The target is the large ribosomal subunit protein uL23 from *Bacillus cereus*, possibly a single domain of it: MRDPRDIIKRPVITERSMEMMAEKKYTFDVDVKSNKTEVKDALEAIFGVKVEKVNIMNYKPKAKRVGRHAGFTSRRRKAIVKLTADSKEIEIFQGV
The starting binder is a nanobody, numbered sequentially from its first residue: EVQLVESGGGLVQAGGSLRLSCAASGSISGVDSMGWYRQAPGKQRVVVASIENDGFIDYSNSVKGRFTISRDNAKNTVYLQMNSLKPEDTAVYYCWLLDSPWKPYWGQGTQVTVSS

Predicted complex (target, then binder):
Amino acid sequence: MRDPRDIIKRPVITERSMEMMAEKKYTFDVDVKSNKTEVKDALEAIFGVKVEKVNIMNYKPKAKRVGRHAGFTSRRRKAIVKLTADSKEIEIFQGV
Amino acid sequence: EVQLVESGGGLVQAGGSLRLSCAASGSISGVDSMGWYRQAPGKQRVVVASIENDGFIDYSNSVKGRFTISRDNAKNTVYLQMNSLKPEDTAVYYCWLLDSPWKPYWGQGTQVTVSS
Repeated sequence: MRDPRDIIKRPVITERSMEMMAEKKYTFDVDVKSNKTEVKDALEAIFGVKVEKVNIMNYKPKAKRVGRHAGFTSRRRKAIVKLTADSKEIEIFQGV
Repeated sequence: EVQLVESGGGLVQAGGSLRLSCAASGSISGVDSMGWYRQAPGKQRVVVASIENDGFIDYSNSVKGRFTISRDNAKNTVYLQMNSLKPEDTAVYYCWLLDSPWKPYWGQGTQVTVSS
């Protein structure tokens, strides 16, 4: 089994992802070759949560400019993960 | 530990501009993302803008077209250029940084007040 931290790369922190937390939905950047089962198993291993559903989204590279050089953003795969009603929450931020 | 220091806040008339800066210092392993959130009195925190290590940017709908986020990876600094400011933009603006693998840090905040 691949290391869960190689599957789940980082939490995604945006206005939308923070809003979805009220519905027990959490968004993560995940390995571009990962599947729903790997994402579910990795999150349960890392956080000890109970995953009900995984939705996978793929994002195309975008053109960008850095000085006189042009390039592309990396290919990205995101997962929106819904936890079961009886699952504990995933705490991404701590208060000050 | 990582420390975040915001600057650039202040009082400005509606329609005006401000540029916020946030410099990160300390033991940084690798910056996954940086961004800004704001909190007005009596309201919940709202993420205003985020920028990820691969350059992906997201904005709140309320600020799209008016605010621009950028980052200087060499200085571990994030900027927020705020144009066409409105009274509803009045809030304390906090920068945040997500250090690898998932350690969040927050600044102390800088007040932005937009008078009508």
All the structures and outcomes described here come from computation; nobody has measured binding in an assay.

Trial 1 combines Y59R + P101W + W102D. Together the changes are expected to hurt badly, and the starting design remains the incumbent. Tyr59, in CDR2, has no lasting contact with the target, and Pro101, in CDR3, only grazes the target's Arg5 and Lys9. Trp102, also in CDR3, is different: it lies against the target's Arg5, Ile8, Lys9, Arg10, Pro11 and Phe47. With all three replaced, the model finds no reliable placement for the binder. A likely reason is that a small, charged Asp cannot replace the broad aromatic surface of Trp among these residues, though the other two changes may contribute.

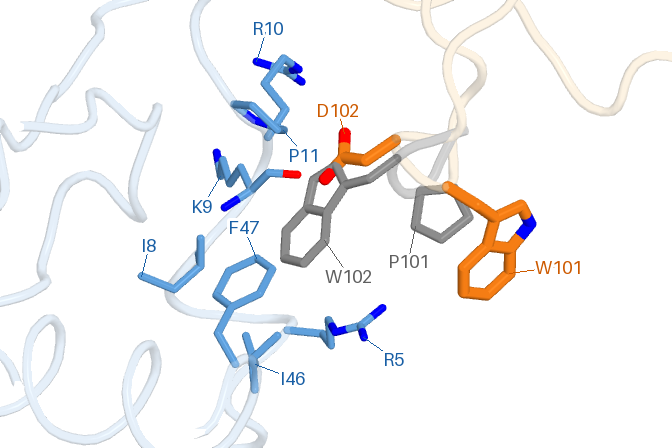
Close-up of W102D and P101W, with the variant laid onto the earlier design's pose, near target residues Arg5, Ile8, Lys9, Arg10, Pro11, Ile46 and Phe47; the old side chains are gray, the new ones orange and the target's residues blue. Only one of the repeated predictions is pictured each time, with dashes for its possible hydrogen bonds; the text goes by what most predictions agree on, which may be fewer bonds.

Trial 2 makes two changes in CDR2, F56I + D58T. The pair is computed to be unfavorable, by a plain margin, and is not carried forward. In the incumbent, Phe56 rests on the target's Tyr59 and Arg76, while Asp58 sits against its Thr14. The variant's placement is too uncertain for its new contacts to be read. Ile lacks the aromatic ring that Phe offers to Tyr59 and Arg76, which may be part of the cost, but the trial cannot separate the two changes.

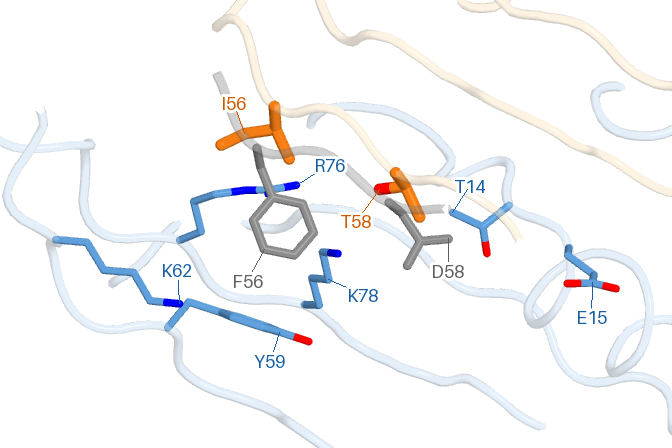
Close-up of F56I and D58T, with target residues Thr14, Glu15, Tyr59, Lys62, Arg76 and Lys78.

Trial 3 tests D58Y + L98E. The result is expected to be a far weaker binder, so the incumbent stands. Asp58 of CDR2 again starts out against the target's Thr14. Leu98, in CDR3, covers the target's Pro11 and Ile13, a nonpolar pairing. The model no longer commits to a binding pose once both are changed. Placing a charged Glu where Leu meets Pro11 and Ile13 is a plausible cause, although the bulkier Tyr58 could also be responsible.

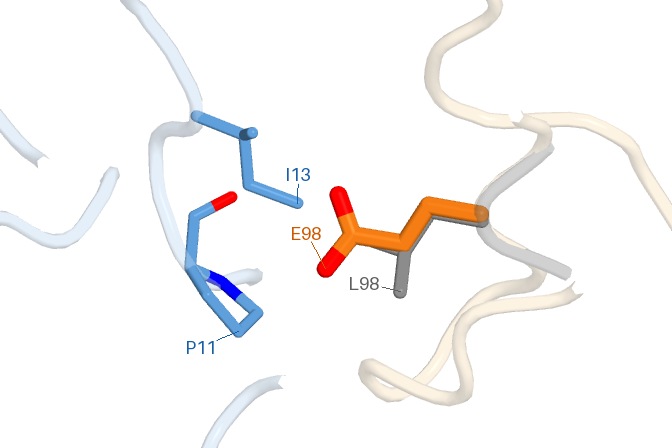
Close-up of L98E, with the variant laid onto the earlier design's pose, near target residues Pro11 and Ile13.

Trial 4 pairs D58K with P104V. Here too the computed effect is strongly unfavorable, and neither change is kept. Asp58 contacts the target's Thr14; Pro104, in CDR3, lightly touches its Ile92 and Phe93. The variant has no dependable pose, so the fate of these contacts is unknown. Val is itself nonpolar and would not obviously clash in character with Ile92 and Phe93. The long, positively charged Lys58 may be the greater disturbance, but the contacts do not settle the matter.

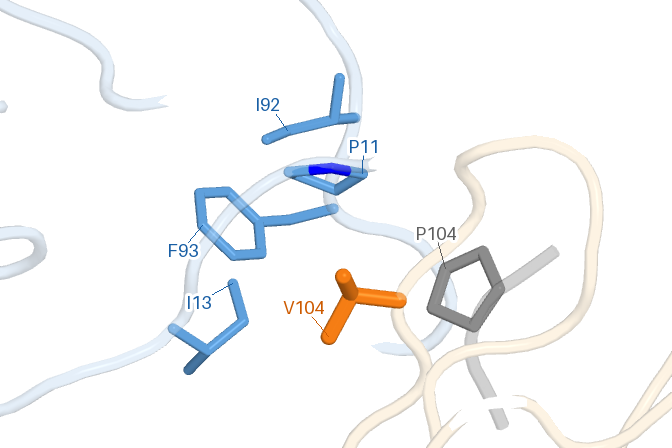
Close-up of P104V, with target residues Pro11, Ile13, Ile92 and Phe93.

Trial 5 brings together D32I + E52S + L98I. The combination is computed to be neutral, about level with the incumbent, which is therefore retained. Asp32, in CDR1, forms a salt bridge with the target's Arg10; Ile32 loses that charge pairing but still lies against Arg10. Glu52, in CDR2, has a salt bridge with the target's Arg76 but sits near its Asp29, a like charge. Ser52 gives up both and only brushes Arg10. In CDR3, Ile98 moves from Pro11 and Ile13 to Ile92. Several neighboring contacts also disappear, including the salt bridge from the binder's Asp54 to Arg76. Relief from the repulsion between Glu52 and Asp29 may offset some of these losses.

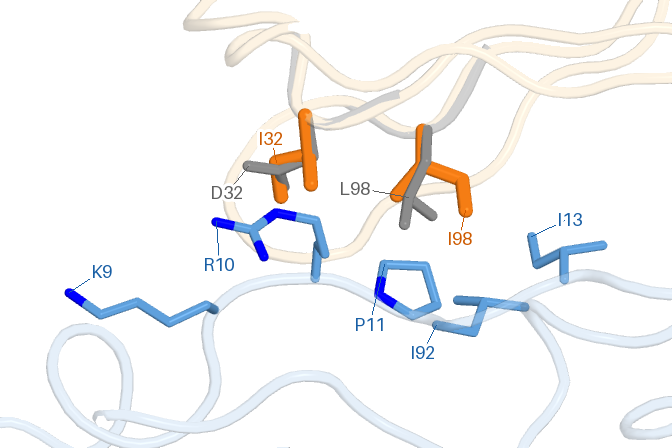
Close-up of L98I and D32I, with the old binder laid onto the new pose, near target residues Lys9, Arg10, Pro11, Ile13 and Ile92.

Trial 6 introduces E52R + W96Y + P104M. This set is expected to help, by a plain margin, and becomes the new incumbent. In CDR2, Arg52 replaces the like-charge approach to the target's Asp29 with a salt bridge, although it also lies close to the positively charged Arg10. In CDR3, Tyr96 keeps the contact that Trp96 had with the target's Ile13, and Met104 now reaches Ile13 as well. The binder's framework Tyr37 gains contact with Ile13 and Met18. Some contacts are lost, among them Asp54's salt bridge with Arg76. The charge reversal opposite Asp29 offers a sensible partial explanation, but the three changes share the credit.

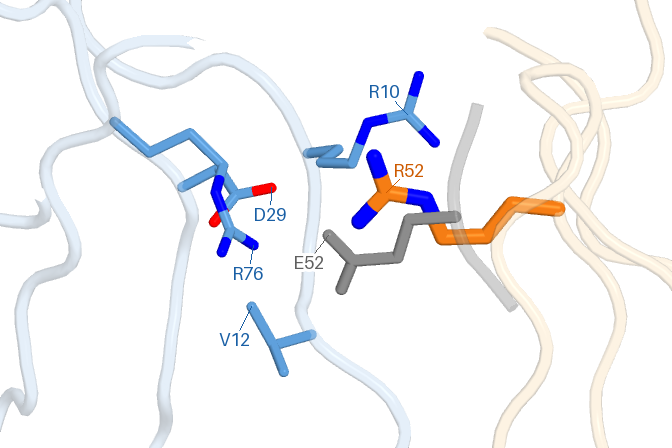
Close-up of E52R, with target residues Arg10, Val12, Asp29 and Arg76.

Trial 7 applies N53S + D58T, both in CDR2. The new design is computed to be favorable, again plainly so, and replaces the incumbent. Residue 53 has no lasting target contact either as Asn or as Ser. Residue 58 stays against the target's Thr14 in both versions. What changes there is character: Thr is uncharged, and the target's acidic Glu15 is next to Thr14 in sequence. Removing a negative charge from this neighborhood may help, but the contact list does not isolate that effect from N53S.

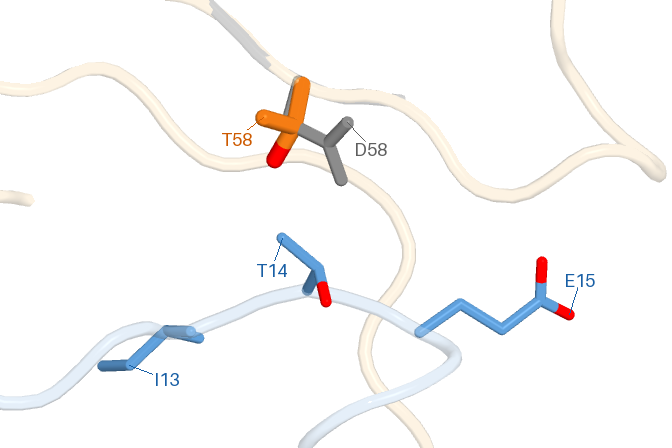
Close-up of D58T, with target residues Ile13, Thr14 and Glu15.

Trial 8 changes T58L + W102D. The outcome is expected to be a much weaker binder, and the incumbent keeps its place. Thr58, in CDR2, contacts the target's Thr14. Trp102, in CDR3, now covers the target's Ile8, Lys9, Arg10, Pro11, Ile46, Phe47 and Ile92. The variant leaves the model without a trustworthy pose. As in trial 1, W102D exchanges a large aromatic surface for a small acid in a largely nonpolar pocket. That is the likelier source of harm, though Leu58 is not cleared.

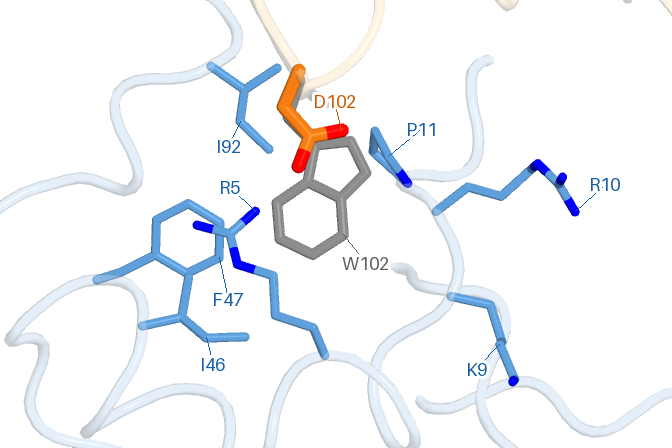
Close-up of W102D, with the variant laid onto the earlier design's pose, near target residues Arg5, Lys9, Arg10, Pro11, Ile46, Phe47 and Ile92.

Trial 9 makes two CDR3 changes, Y96W + M104P, which restore the starting residues at both positions. This is computed to be highly unfavorable, and the incumbent is unchanged. Tyr96 contacts the target's Ile13, and Met104 lies against its Phe93. With Trp96 and Pro104 the placement becomes unreliable. Pro has less side chain than Met to offer Phe93, which may matter. Yet the starting design holds a pose with this same pair, so the loss seems to depend on the changes made elsewhere since then.

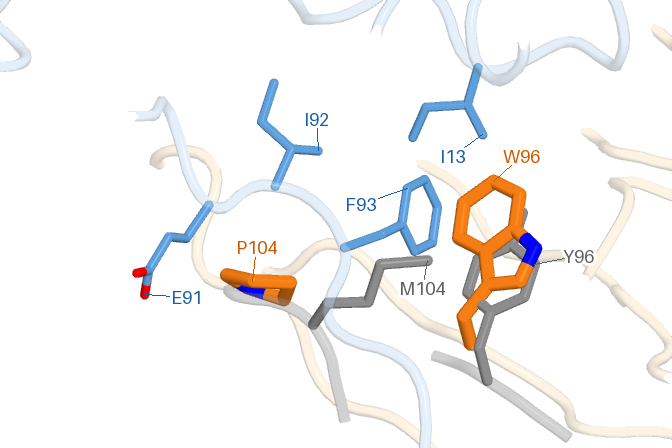
Close-up of M104P and Y96W, with target residues Ile13, Glu91, Ile92 and Phe93.

Trial 10 joins Y96L to P101D, both in CDR3. Together they are expected to hurt severely, and the design is set aside. Tyr96 contacts the target's Ile13, whereas Pro101 just touches its Arg5. No firm pose emerges for the variant. Leu is nonpolar, like Ile13, so polarity alone does not explain the result; the loss of Tyr's aromatic ring may be important. Asp101 would bring a negative charge toward positively charged Arg5, which gives no obvious reason for harm.

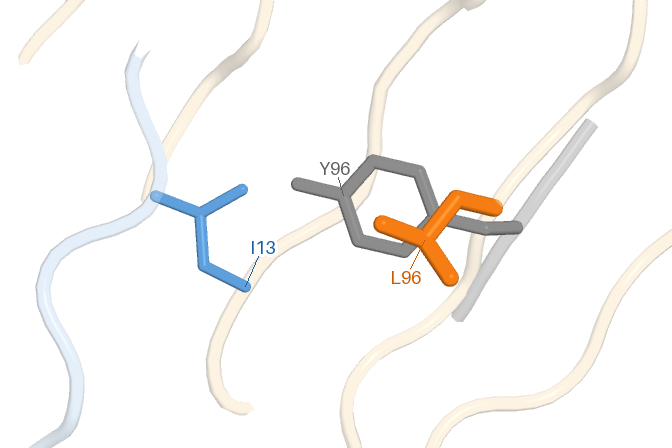
Close-up of Y96L, with target residue Ile13.

Trial 11 alters neighboring CDR3 residues with S100D + P101G. The variant is expected to be a plainly stronger binder and is carried forward as the new incumbent. Residue 100 has no lasting target contact before or after the change. Pro101's light touch on the target's Arg5 disappears with Gly. The direct contacts therefore do not explain the gain. An effect on the loop itself is possible, since Gly is more flexible than Pro, but that remains a guess.

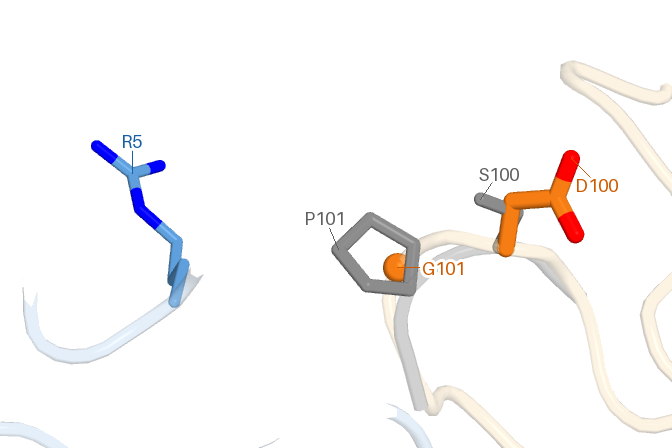
Close-up of P101G and S100D, with target residue Arg5.

Trial 12 combines T58I + M104A. It is computed to be strongly unfavorable, leaving the incumbent as it was. Thr58, in CDR2, contacts the target's Thr14, and Met104, in CDR3, spans its Ile13 and Phe93. The variant's pose cannot be relied upon. Ala keeps the nonpolar character of Met but has much less surface to cover Ile13 and Phe93, a reasonable suspect. Ile58 also replaces a polar residue with a nonpolar one, so the blame cannot be assigned.

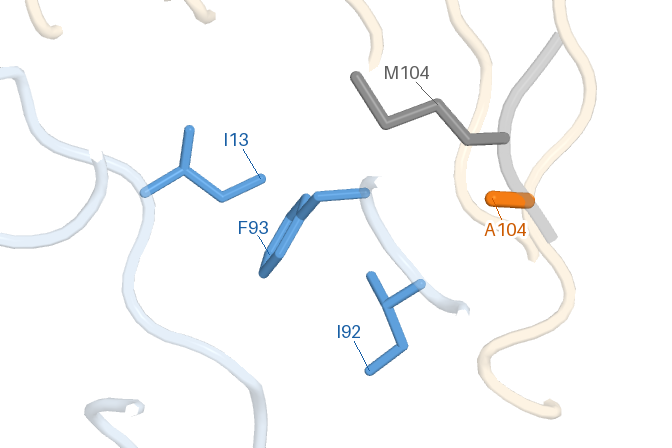
Close-up of M104A, with target residues Ile13, Ile92 and Phe93.

Trial 13 tries R52E + W102F. This pair is expected to be a weaker binder, by a plain margin, and is not adopted. The pose survives, so the contacts can be compared. In CDR2, Glu52 loses Arg52's salt bridge with the target's Asp29 and returns to a like-charge approach there, while pairing with Arg76. In CDR3, Phe102 retains contact with Ile8, Pro11, Ile46, Phe47 and Ile92 and gains Arg5, but loses Arg10. The renewed repulsion at Asp29 is a likely contributor; Phe's smaller aromatic surface may be another.

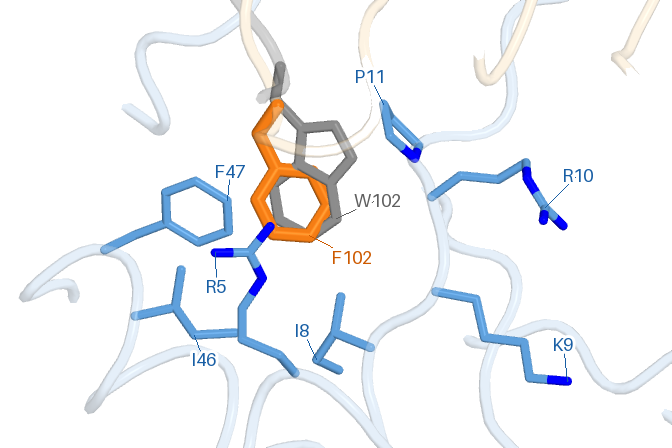
Close-up of W102F, with target residues Arg5, Ile8, Lys9, Arg10, Pro11, Ile46 and Phe47.

Trial 14 tests D32E + S50D. The changes are computed to be very unfavorable, and the incumbent remains. Glu32, in CDR1, preserves the salt bridge with the target's Arg10 and even adds packing against it. Residue 50, in CDR2, lightly touches the target's Ile13 as either Ser or Asp. Nearby, the binder's Tyr37 loses Val96 and its Val47 loses Glu15, while Leu98 gains Ile13. A negative charge beside nonpolar Ile13 may be costly, but these modest contact shifts do not fully account for so large a drop.

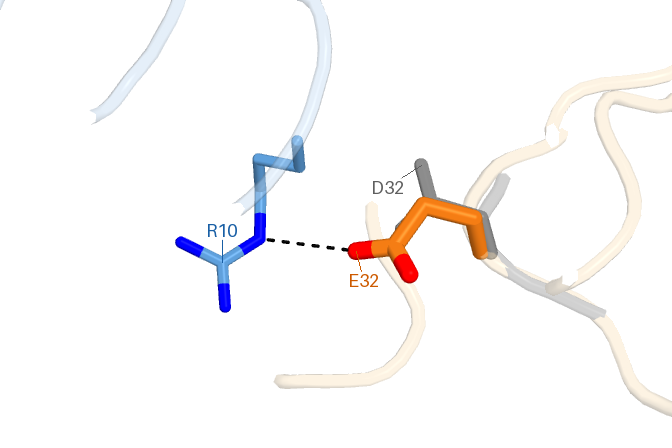
Close-up of D32E, with target residue Arg10.

Trial 15 pairs S50A with Y96Q. The result is expected to be a far weaker binder, so neither change is retained. Ser50, in CDR2, loses its slight touch on the target's Ile13 when it becomes Ala. In CDR3, Tyr96's fuller contact with the same Ile13 shrinks to a light one with Gln. Gln is polar and lacks an aromatic ring, so it probably suits this nonpolar neighbor less well. The size of the effect still belongs to the pair.

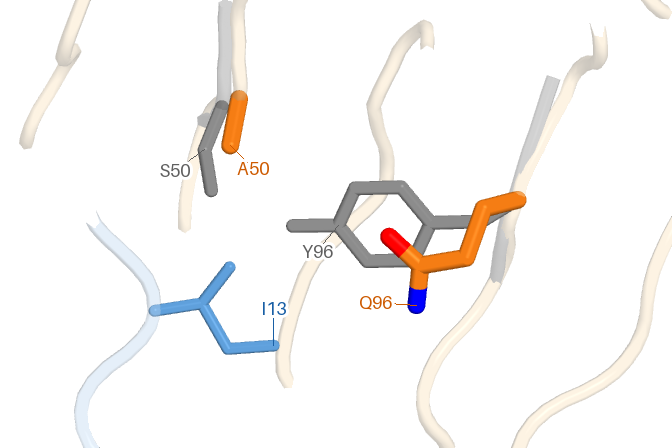
Close-up of Y96Q and S50A, with target residue Ile13.

Trial 16 changes D32G + L98D. Both together are computed to be severely unfavorable, and the incumbent is kept. Asp32, in CDR1, holds a salt bridge with the target's Arg10; Gly has no side chain with which to form one. Leu98, in CDR3, lies against the target's Pro11, where Asp would place a charge next to a nonpolar residue. The model gives no secure pose for the variant. Either loss could plausibly contribute, and the trial does not distinguish them.

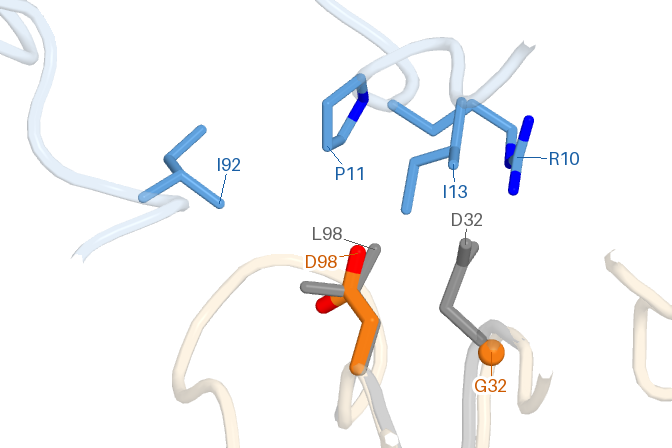
Close-up of L98D and D32G, with the variant laid onto the earlier design's pose, near target residues Arg10, Pro11, Ile13 and Ile92.

The overall best is the design from trial 11, which is expected to be a much stronger binder than the starting nanobody and has a confidently predicted interface: EVQLVESGGGLVQAGGSLRLSCAASGSISGVDSMGWYRQAPGKQRVVVASIRSDGFITYSNSVKGRFTISRDNAKNTVYLQMNSLKPEDTAVYYCYLLDDGWKMYWGQGTQVTVSS

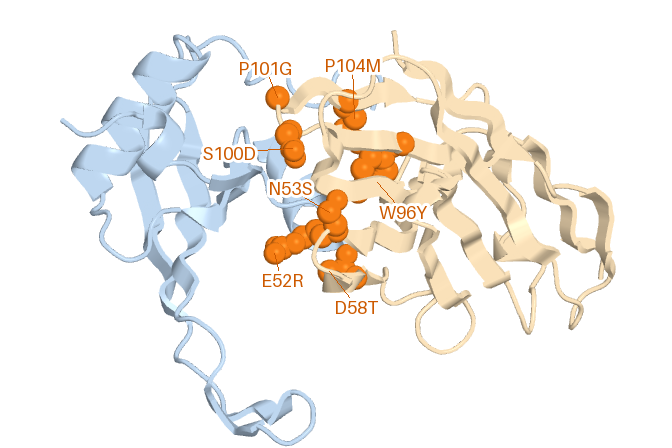
The whole final complex, with the target pale blue, the binder pale orange and the side chains that differ from the start shown as orange spheres.

The predictions favor a binder that covers uL23's nonpolar surface with CDR3 and matches its charges from CDR1 and CDR2. At position 102, a large aromatic side chain suits the target's Ile8, Pro11, Ile46, Phe47 and Ile92. Trp is the best supported choice; Phe keeps most of the contacts but appears only in a weaker pair, and both trials with Asp fare very poorly. Position 98 calls for a nonpolar residue near Pro11: Leu serves well, Ile is tolerated in one combination, and the acidic replacements come with large losses. At position 96, Tyr is favored against Ile13 in the improved designs, where Trp, Leu and Gln all appear in failing pairs. Met at 104 adds useful nonpolar surface near Ile13 and Phe93, while Pro and Ala do poorly there in the later designs.

Charge needs equal care. Arg at position 52 can pair with the target's Asp29, whereas Glu brings like charges together. Asp at 32 pairs with Arg10, though the neutral result with Ile shows that this salt bridge is not strictly essential in every context. At position 58, small, polar Thr suits Thr14 in the best design; Tyr, Lys, Leu and Ile all occur in failing pairs, and Thr itself does in one. Ser50 is best left alone, since both pairs that alter it do badly. The framework also contributes, with Tyr37, Val47, Ser60, Asn61 and Trp106 all touching the target, but none of these was varied, so their preferences remain untested. Because every trial joins at least two changes, these are preferences to test one at a time, not settled rules.